# Fitting a nanobody to a Sulfitobacter DUF1127 protein

How do you hold a surface where oily side chains sit among acidic ones? Covering hydrocarbon is generally favorable, but taking water away from a charge has a cost unless something replaces it. That was the problem posed by the helices and loops of our target, a DUF1127 domain-containing protein from Sulfitobacter.

The target sequence was: MATATHRNQPLAQGFGTYLSIRFQHLGAALKLAQRRRAVYRRTVNELVGLTDRELADLGIPRAHIRRVASEAAGMEN

The starting binder, a nanobody of 123 residues, was: EVQLLESGGGEVQPGGSLRLSCAASGFYVPISKMSWYRQAPGKQREWVSTIKVDGVTEYAESVKGRFTISRDNAKNTLYLQMSSLRAEDTAVYYCARARPKGSQYSPDEYDVWGQGTLVTVKP

In silico complex, binder last:
Amino acid sequence: MATATHRNQPLAQGFGTYLSIRFQHLGAALKLAQRRRAVYRRTVNELVGLTDRELADLGIPRAHIRRVASEAAGMEN
Amino acid sequence: EVQLLESGGGEVQPGGSLRLSCAASGFYVPISKMSWYRQAPGKQREWVSTIKVDGVTEYAESVKGRFTISRDNAKNTLYLQMSSLRAEDTAVYYCARARPKGSQYSPDEYDVWGQGTLVTVKP
């Protein structure tokens, strides 16, 4: 175990680099999910505060607010 | 930061066609009421066309049948396809976003404007 050969050390370094890249991708994915959730919540809050007339003027039925917010969140990168 | 950037303007012969693009950043075109306006030298800014969130489109009488507003949701971009162009269409064209929530007169107000793109129809 602790006596792993020198030849395994380059493989272990490559494996460590592989895991580091994977952790960076996971961190980026989590940050993206957080931004998308924030866009969703902000969009819902903005639209639910509008009157039915204001929503109609924008072309958004009240029943579609969450669908619109989901679409907006999906566009966040 | 919220921005609109128009492109696609240029010189064209009468009867020609152009397609204007308006790239949006900081907000999402598919969930916005978006419009095109134009301003000829010495004249007031004039409404041209609107697309609502549900896809309903509206046009000024002077461009109806010749201009088509559209959007590409994946590219977050608004378009104006202009055909059968005439000299009176010469103007700087602006895209704009209507306020999502504004005063009691929200449909009459736009809170984001592009810098404009010049369209010149040669005499």
């Amino acid at each position: 175990m602790a006596t792993a050969t020198h030849r395994n050390q380059p493989l272990a370094q490559g494996f460590g680099t592989y895991l580091s890249i994977r952790f960076q991708h996971l961190g980026a994915a989590l940050k993206l999910a957080q931004r998308r959730r924030a866009v969703y919540r902000r969009t819902v809050n903005e639209l639910v505060g509008l009157t039915d007339r204001e929503l109609a003027d924008l072309g958004i039925p009240r029943a579609h607010i969450r669908r619109v917010a989901s679409e907006a969140a999906g566009m966040e990168n | 930061e919220v921005q609109l950037l128009e492109s696609g303007g240029g010189e064209v012969q009468p009867g020609g066609s152009l397609r204007l693009s308006c790239a949006a950043s900081g907000f999402y075109v598919p969930i916005s009421k978006m419009s095109w306006y134009r301003q000829a030298p010495g004249k007031q800014r004039e409404w041209v066309s609107t697309i609502k969130v549900d896809g309903v489109t509206e046009y000024a009488e002077s461009v109806k049948g010749r201009f088509t507003i559209s959007r590409d949701n994946a590219k977050n971009t608004l378009y104006l396809q202009m055909s059968s162009l005439r000299a009176e269409d010469t103007a700087v064209y602006y895209c704009a976003r209507a306020r999502p929530k504004g005063s009691q007169y929200s449909p009459d107000e736009y809170d984001v404007w592009g810098q404009g793109t010049l369209v010149t129809v040669k005499p």

Every structure here, and every gain, loss or tie in binding, came from computation rather than measurement. Residues were numbered sequentially along each chain, not by an antibody convention. Each candidate was made from, and compared with, the best design so far, which I'll call the current lead.

## 1. Y28G and P107L

For the variant with Y28G and P107L, the interface was predicted to bind worse. The binder's Y28, in the CDR1 loop, had rested against target V39 and M75 and hydrogen-bonded to E76, while its P107, in CDR3, had no steady contact. The candidate could not be placed confidently on the target. Losing the tyrosine ring seemed the likelier cause, although the two mutations were not separated. Neither was kept.

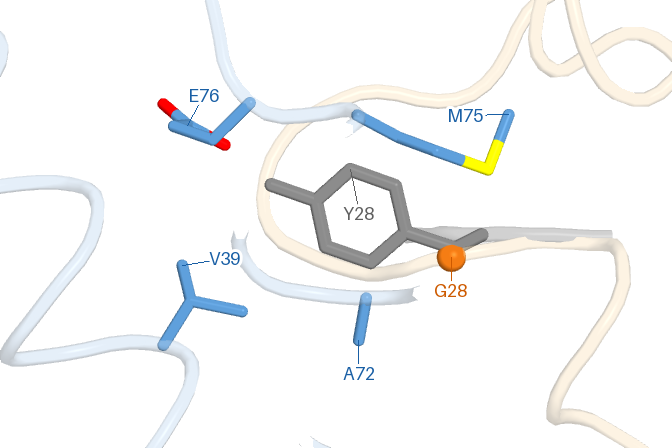
Y28G is shown near target V39, A72, M75 and E76, with the old side chain gray, the new residue orange and target residues blue. Only one of the repeated predictions is pictured each time, with dashes for its possible hydrogen bonds; the text follows the consensus of the predictions, so the two can differ.

## 2. V53M

The modelled interaction between the target and the V53M variant suffered badly. The binder's V53, in CDR2, had made a backbone-to-backbone hydrogen bond with target L58 and nestled against L58 and I60. With methionine, no reliable binding arrangement emerged. Both side chains are hydrophobic, so shape probably mattered: a longer one may not have fitted where the backbones came so close. Valine stayed.

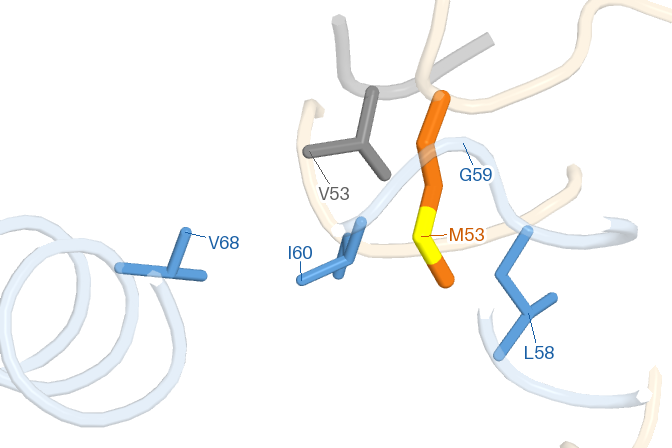
V53M is shown with target L58, G59, I60 and V68.

## 3. K101G and S103P

Were K101G and S103P adopted, the prediction ran, the target would be held more tightly. In CDR3, K101 had leaned on target L50, whereas glycine only grazed target E54 and D57. Binder position 103 had no steady contact before or after.

Those contacts alone hardly explained a gain. Glycine permits unusual backbone angles and proline restricts them, so together they may have reshaped the loop. This candidate became the current lead, and in its model binder K33 formed a salt bridge with target D57, while binder P100 met target L50 and L58.

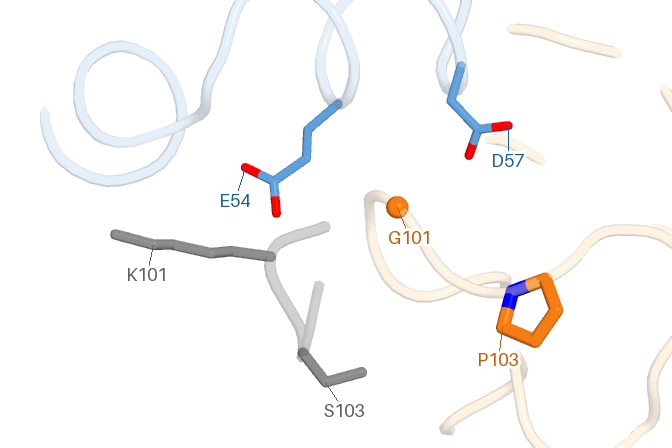
K101G and S103P are shown near target E54 and D57, with the old binder laid onto the new pose.

## 4. Y28L

The Y28L mutation severely compromised predicted affinity. Leucine kept tyrosine's contacts with target A72 and M75, but lost V39 and the hydrogen bond to E76. The binder's framework residue N76 also came away from target M75. Being hydrophobic was apparently not enough here, perhaps because leucine lacked the ring's reach and flat face. The mutation was dropped.

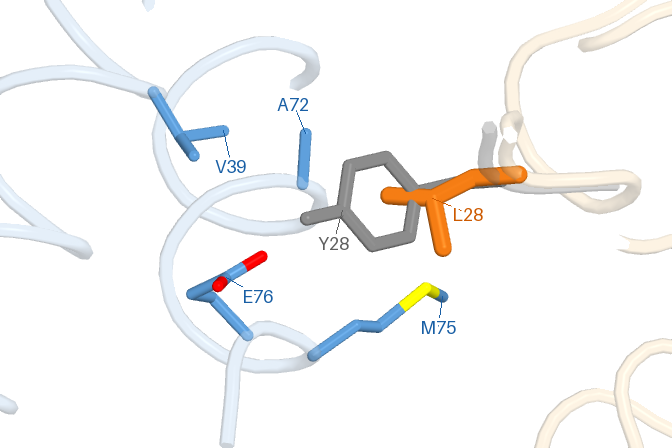
Y28L is shown beside target V39, A72, M75 and E76.

## 5. K33N and K52Q

With K33N and K52Q in place, the binder was predicted to fall far short of the current lead. K33, in CDR1, had paired with target D57 and lain against L58, and K52, in CDR2, had touched target L58 and G59. Two long, positive side chains became shorter neutral amides, and the placement became uncertain. The loss of K33's charge was a plausible cause, but either mutation could have contributed. Both lysines stayed.

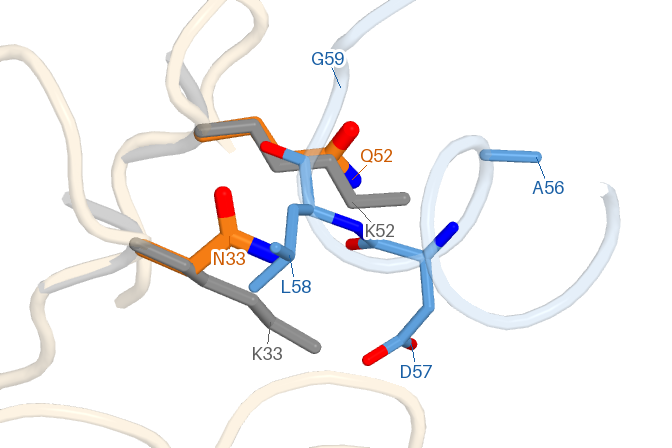
K52Q and K33N are shown with target A56, D57, L58 and G59, the variant laid onto the earlier design's pose.

## 6. Y28V and I31K

For the candidate carrying Y28V and I31K, computed binding at the interface was far worse. I31, in CDR1, had sat against target V68, E71 and A72, next to the patch covered by the tyrosine. No convincing complex was found. Lysine might have paired with target E71, but it also brought a charge toward nonpolar residues just as valine removed the ring. Either could have done harm, and both were set aside.

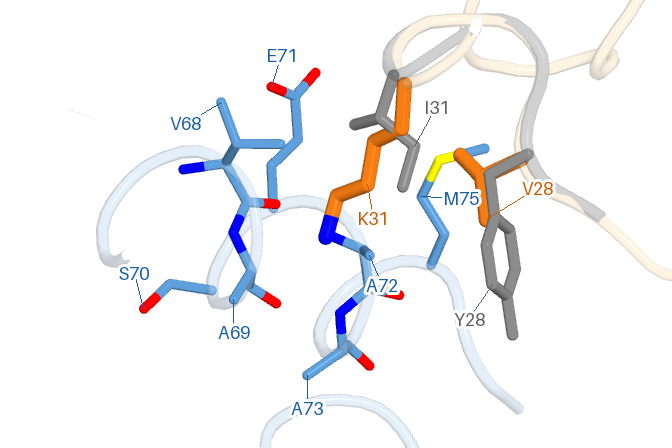
I31K and Y28V are shown near target V68, E71, A72 and M75, the variant laid onto the earlier design's pose.

## 7. K33Y and P100V

The predicted interaction between the target and the variant with K33Y and P100V suffered heavily. The binder's K33 and P100 had both touched target L58, with the lysine also reaching D57 and the proline L50. The candidate's position was left unresolved. Tyrosine could not supply a positive charge, and valine may have loosened CDR3, but their effects could not be told apart. The current lead stood.

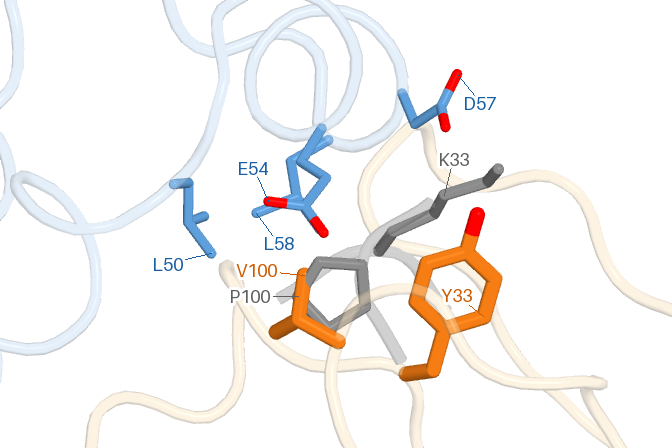
P100V and K33Y are shown with target L50, E54, D57 and L58.

## 8. P30V

If P30V were adopted, the target was expected to be held more tightly. The CDR1 proline had touched target M75, whereas valine settled against E71 and A72 on the same helix. Binder N76 lost its contact with target M75, evidently an affordable price. Valine may have fitted the helix better, or removing proline may have relaxed the loop. This candidate became the current lead.

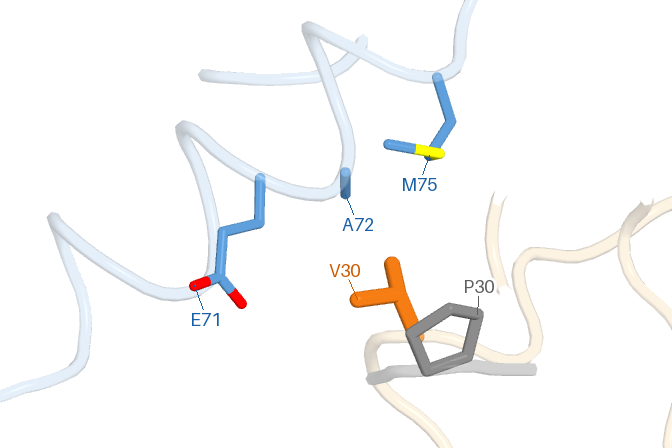
P30V is shown beside target E71, A72 and M75.

## 9. Y28L and V30I

Together, Y28L and V30I sharply reduced predicted affinity. The tyrosine had spanned target V39, A72, M75 and E76, and the valine had met E71 and A72, but the new model was too uncertain to assign contacts. Since Y28L had already fared badly alone, it may have accounted for the loss, and we learned little about isoleucine at binder position 30. Neither was carried forward.

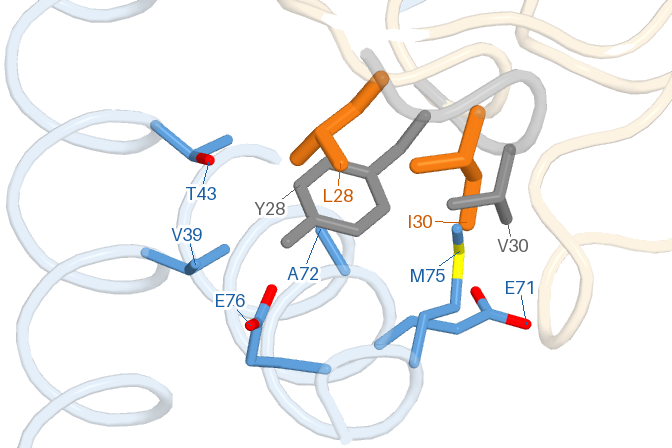
Y28L and V30I are shown with target V39, T43, E71, A72, M75 and E76.

## 10. Y28F and E109G

With Y28F and E109G in place, the binder outperformed the current lead in predicted binding. Phenylalanine gave up the hydrogen bond to target E76 but still lay against that residue, along with V39, A72 and M75. In CDR3, E109 had put a negative charge near the target's negative D57, while glycine made no steady contact.

Relief of that repulsion was a reasonable explanation, though neither mutation was tested alone. The tyrosine's hydroxyl, at least, appeared dispensable. Both mutations joined the current lead.

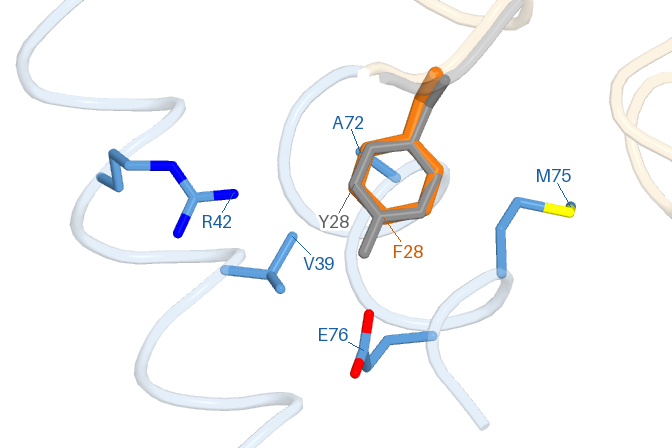
Y28F is shown among target V39, R42, A72, M75 and E76.

## 11. K33N and R99K

For the variant with K33N and R99K, the interface was predicted to bind far worse. Binder K33 had pressed against target D57 and L58 and formed the salt bridge, whereas R99, in CDR3, had only brushed D57. No trustworthy pose remained. Because R99K preserved the charge at a marginal contact, suspicion fell mainly on K33N, without proof. Both were discarded.

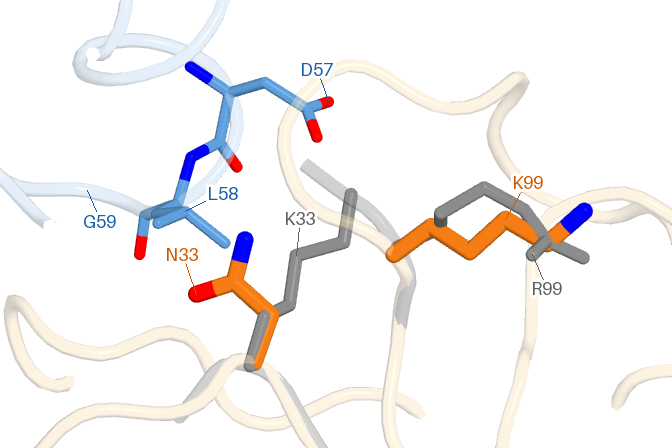
K33N and R99K are shown near target D57, L58 and G59, the variant laid onto the earlier design's pose.

## 12. F28I

The computed interaction between the target and the F28I variant suffered greatly. Phenylalanine had covered target V39, A72, M75 and E76, but isoleucine reached only A72. Binder V30 also lost its hold on target E71 and A72. This suggested that the ring both made its own contacts and helped seat the neighboring part of CDR1. Phenylalanine stayed.

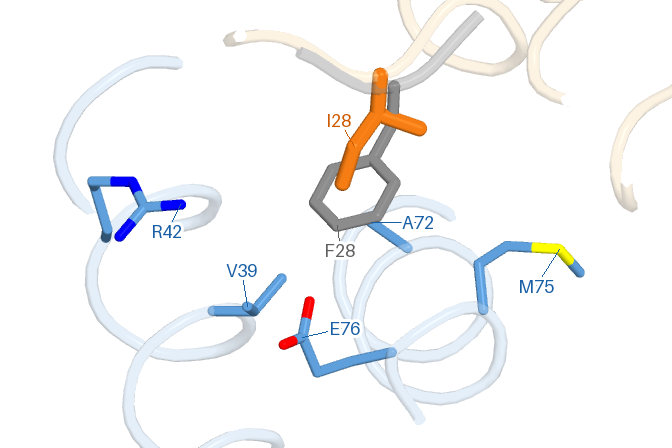
F28I is shown with target V39, R42, A72, M75 and E76.

## 13. V53L and R99G

Were V53L and R99G adopted, the target was expected to be held far more weakly. Binder V53 had fitted against target L58, I60 and V68 while keeping its backbone hydrogen bond, and binder R99 had just skimmed target D57. The candidate found no dependable position. Leucine may have crowded the site, as proposed for methionine, although glycine could also have unsettled CDR3. Neither was kept.

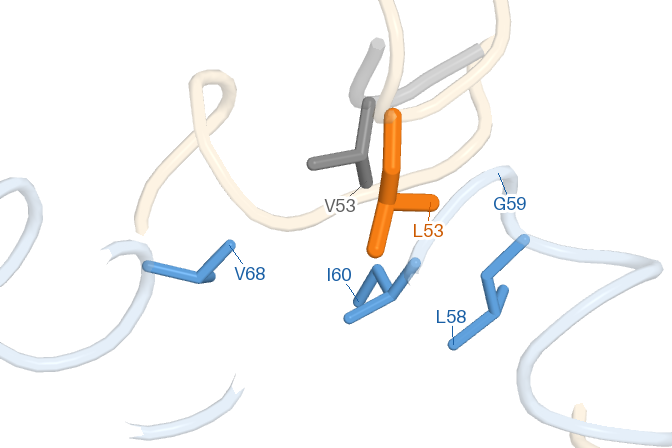
V53L is shown with target L58, G59, I60 and V68, the variant laid onto the earlier design's pose.

## 14. F28V and G101Y

The F28V and G101Y mutations greatly compromised modelled affinity. Binder F28 had bridged target V39 and the patch around M75, and the backbone of binder G101 had hydrogen-bonded to target D57. The new complex could not be modelled with confidence. Valine probably covered too little surface, and tyrosine may have distorted CDR3, but the blame could not be divided. The current lead was unchanged.

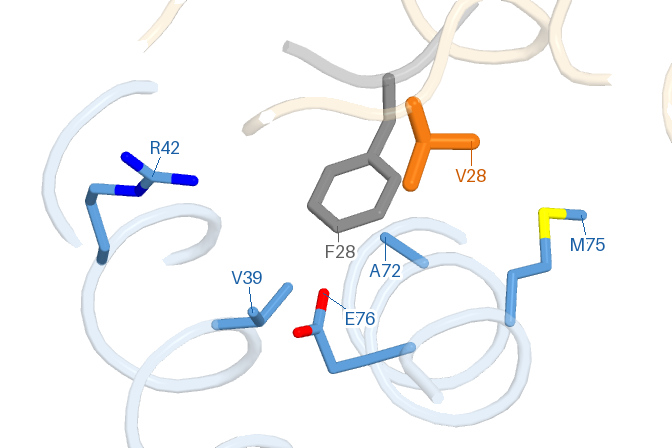
F28V is shown near target V39, R42, A72, M75 and E76.

## 15. V30M

With V30M in place, the binder roughly matched the current lead in predicted binding. Methionine touched target E71 and A72, just as valine had. Elsewhere, binder I31 lost target A72 and binder V53 lost target V68, with no clear net cost. Position 30 thus seemed to have room for a longer nonpolar side chain, but without a gain, valine stayed.

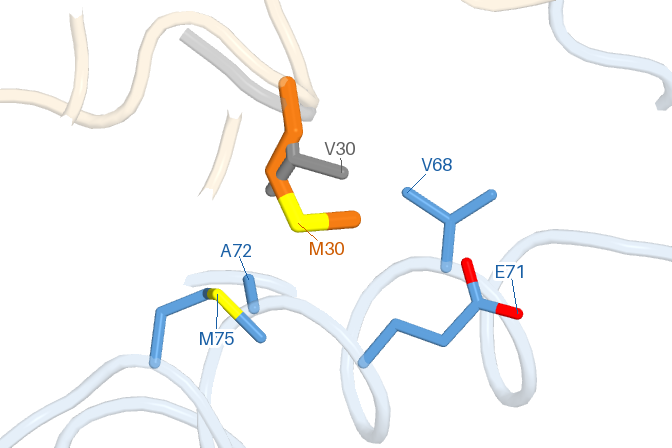
V30M is shown beside target V68, E71, A72 and M75.

## 16. K33I

For the K33I variant, predicted binding at the interface was far worse. Lysine had contacted target D57 and L58 and offered D57 an opposite charge; with isoleucine, no clear binding mode emerged. Here the lysine was replaced alone, giving direct evidence that it mattered. A shorter, branched hydrocarbon presumably could not stand in for its reach and charge, a reading that also fitted the asparagine and tyrosine candidates. Lysine was retained.

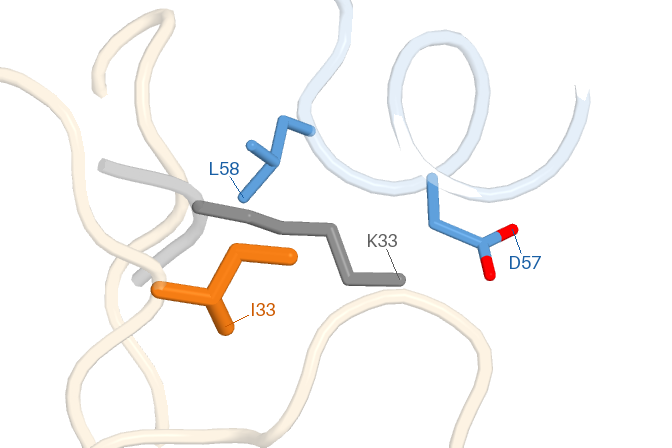
K33I is shown with target D57 and L58.

## What the predictions favored

The best design overall was candidate 10, carrying Y28F, P30V, K101G, S103P and E109G. It was predicted to bind far better than the start, and its interface was modelled confidently.

Its sequence was: EVQLLESGGGEVQPGGSLRLSCAASGFFVVISKMSWYRQAPGKQREWVSTIKVDGVTEYAESVKGRFTISRDNAKNTLYLQMSSLRAEDTAVYYCARARPGGPQYSPDGYDVWGQGTLVTVKP

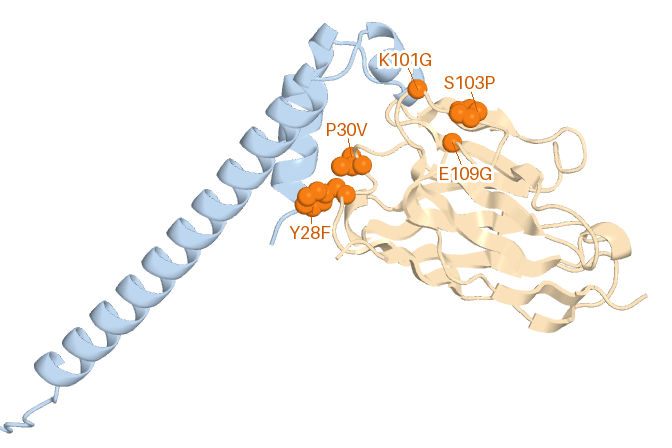
The whole final complex is shown with the target pale blue, the binder pale orange and side chains that differ from the start as orange spheres.

So what did this target want? In CDR1, the predictions favored an aromatic ring at position 28, spanning target V39, A72, M75 and E76. Beside it they favored valine or methionine at binder position 30, while I31, never changed alone, covered target T43, V68 and A72.

Around target D57 and L58, they favored a long, positive lysine at binder position 33 and a compact valine at 53. The backbones of binder V53 and D54 hydrogen-bonded to target L58 and G59, with binder K52 alongside. In CDR3, the preferred design had P100 against target L50, E54 and L58, glycine at binder position 101 and no acid at 109, although that evidence came only from paired mutations.

The predictions argued against trading the ring at binder position 28 for an aliphatic side chain, removing the charge at 33, or enlarging 53, and, more tentatively, against leaving a negative charge near target D57.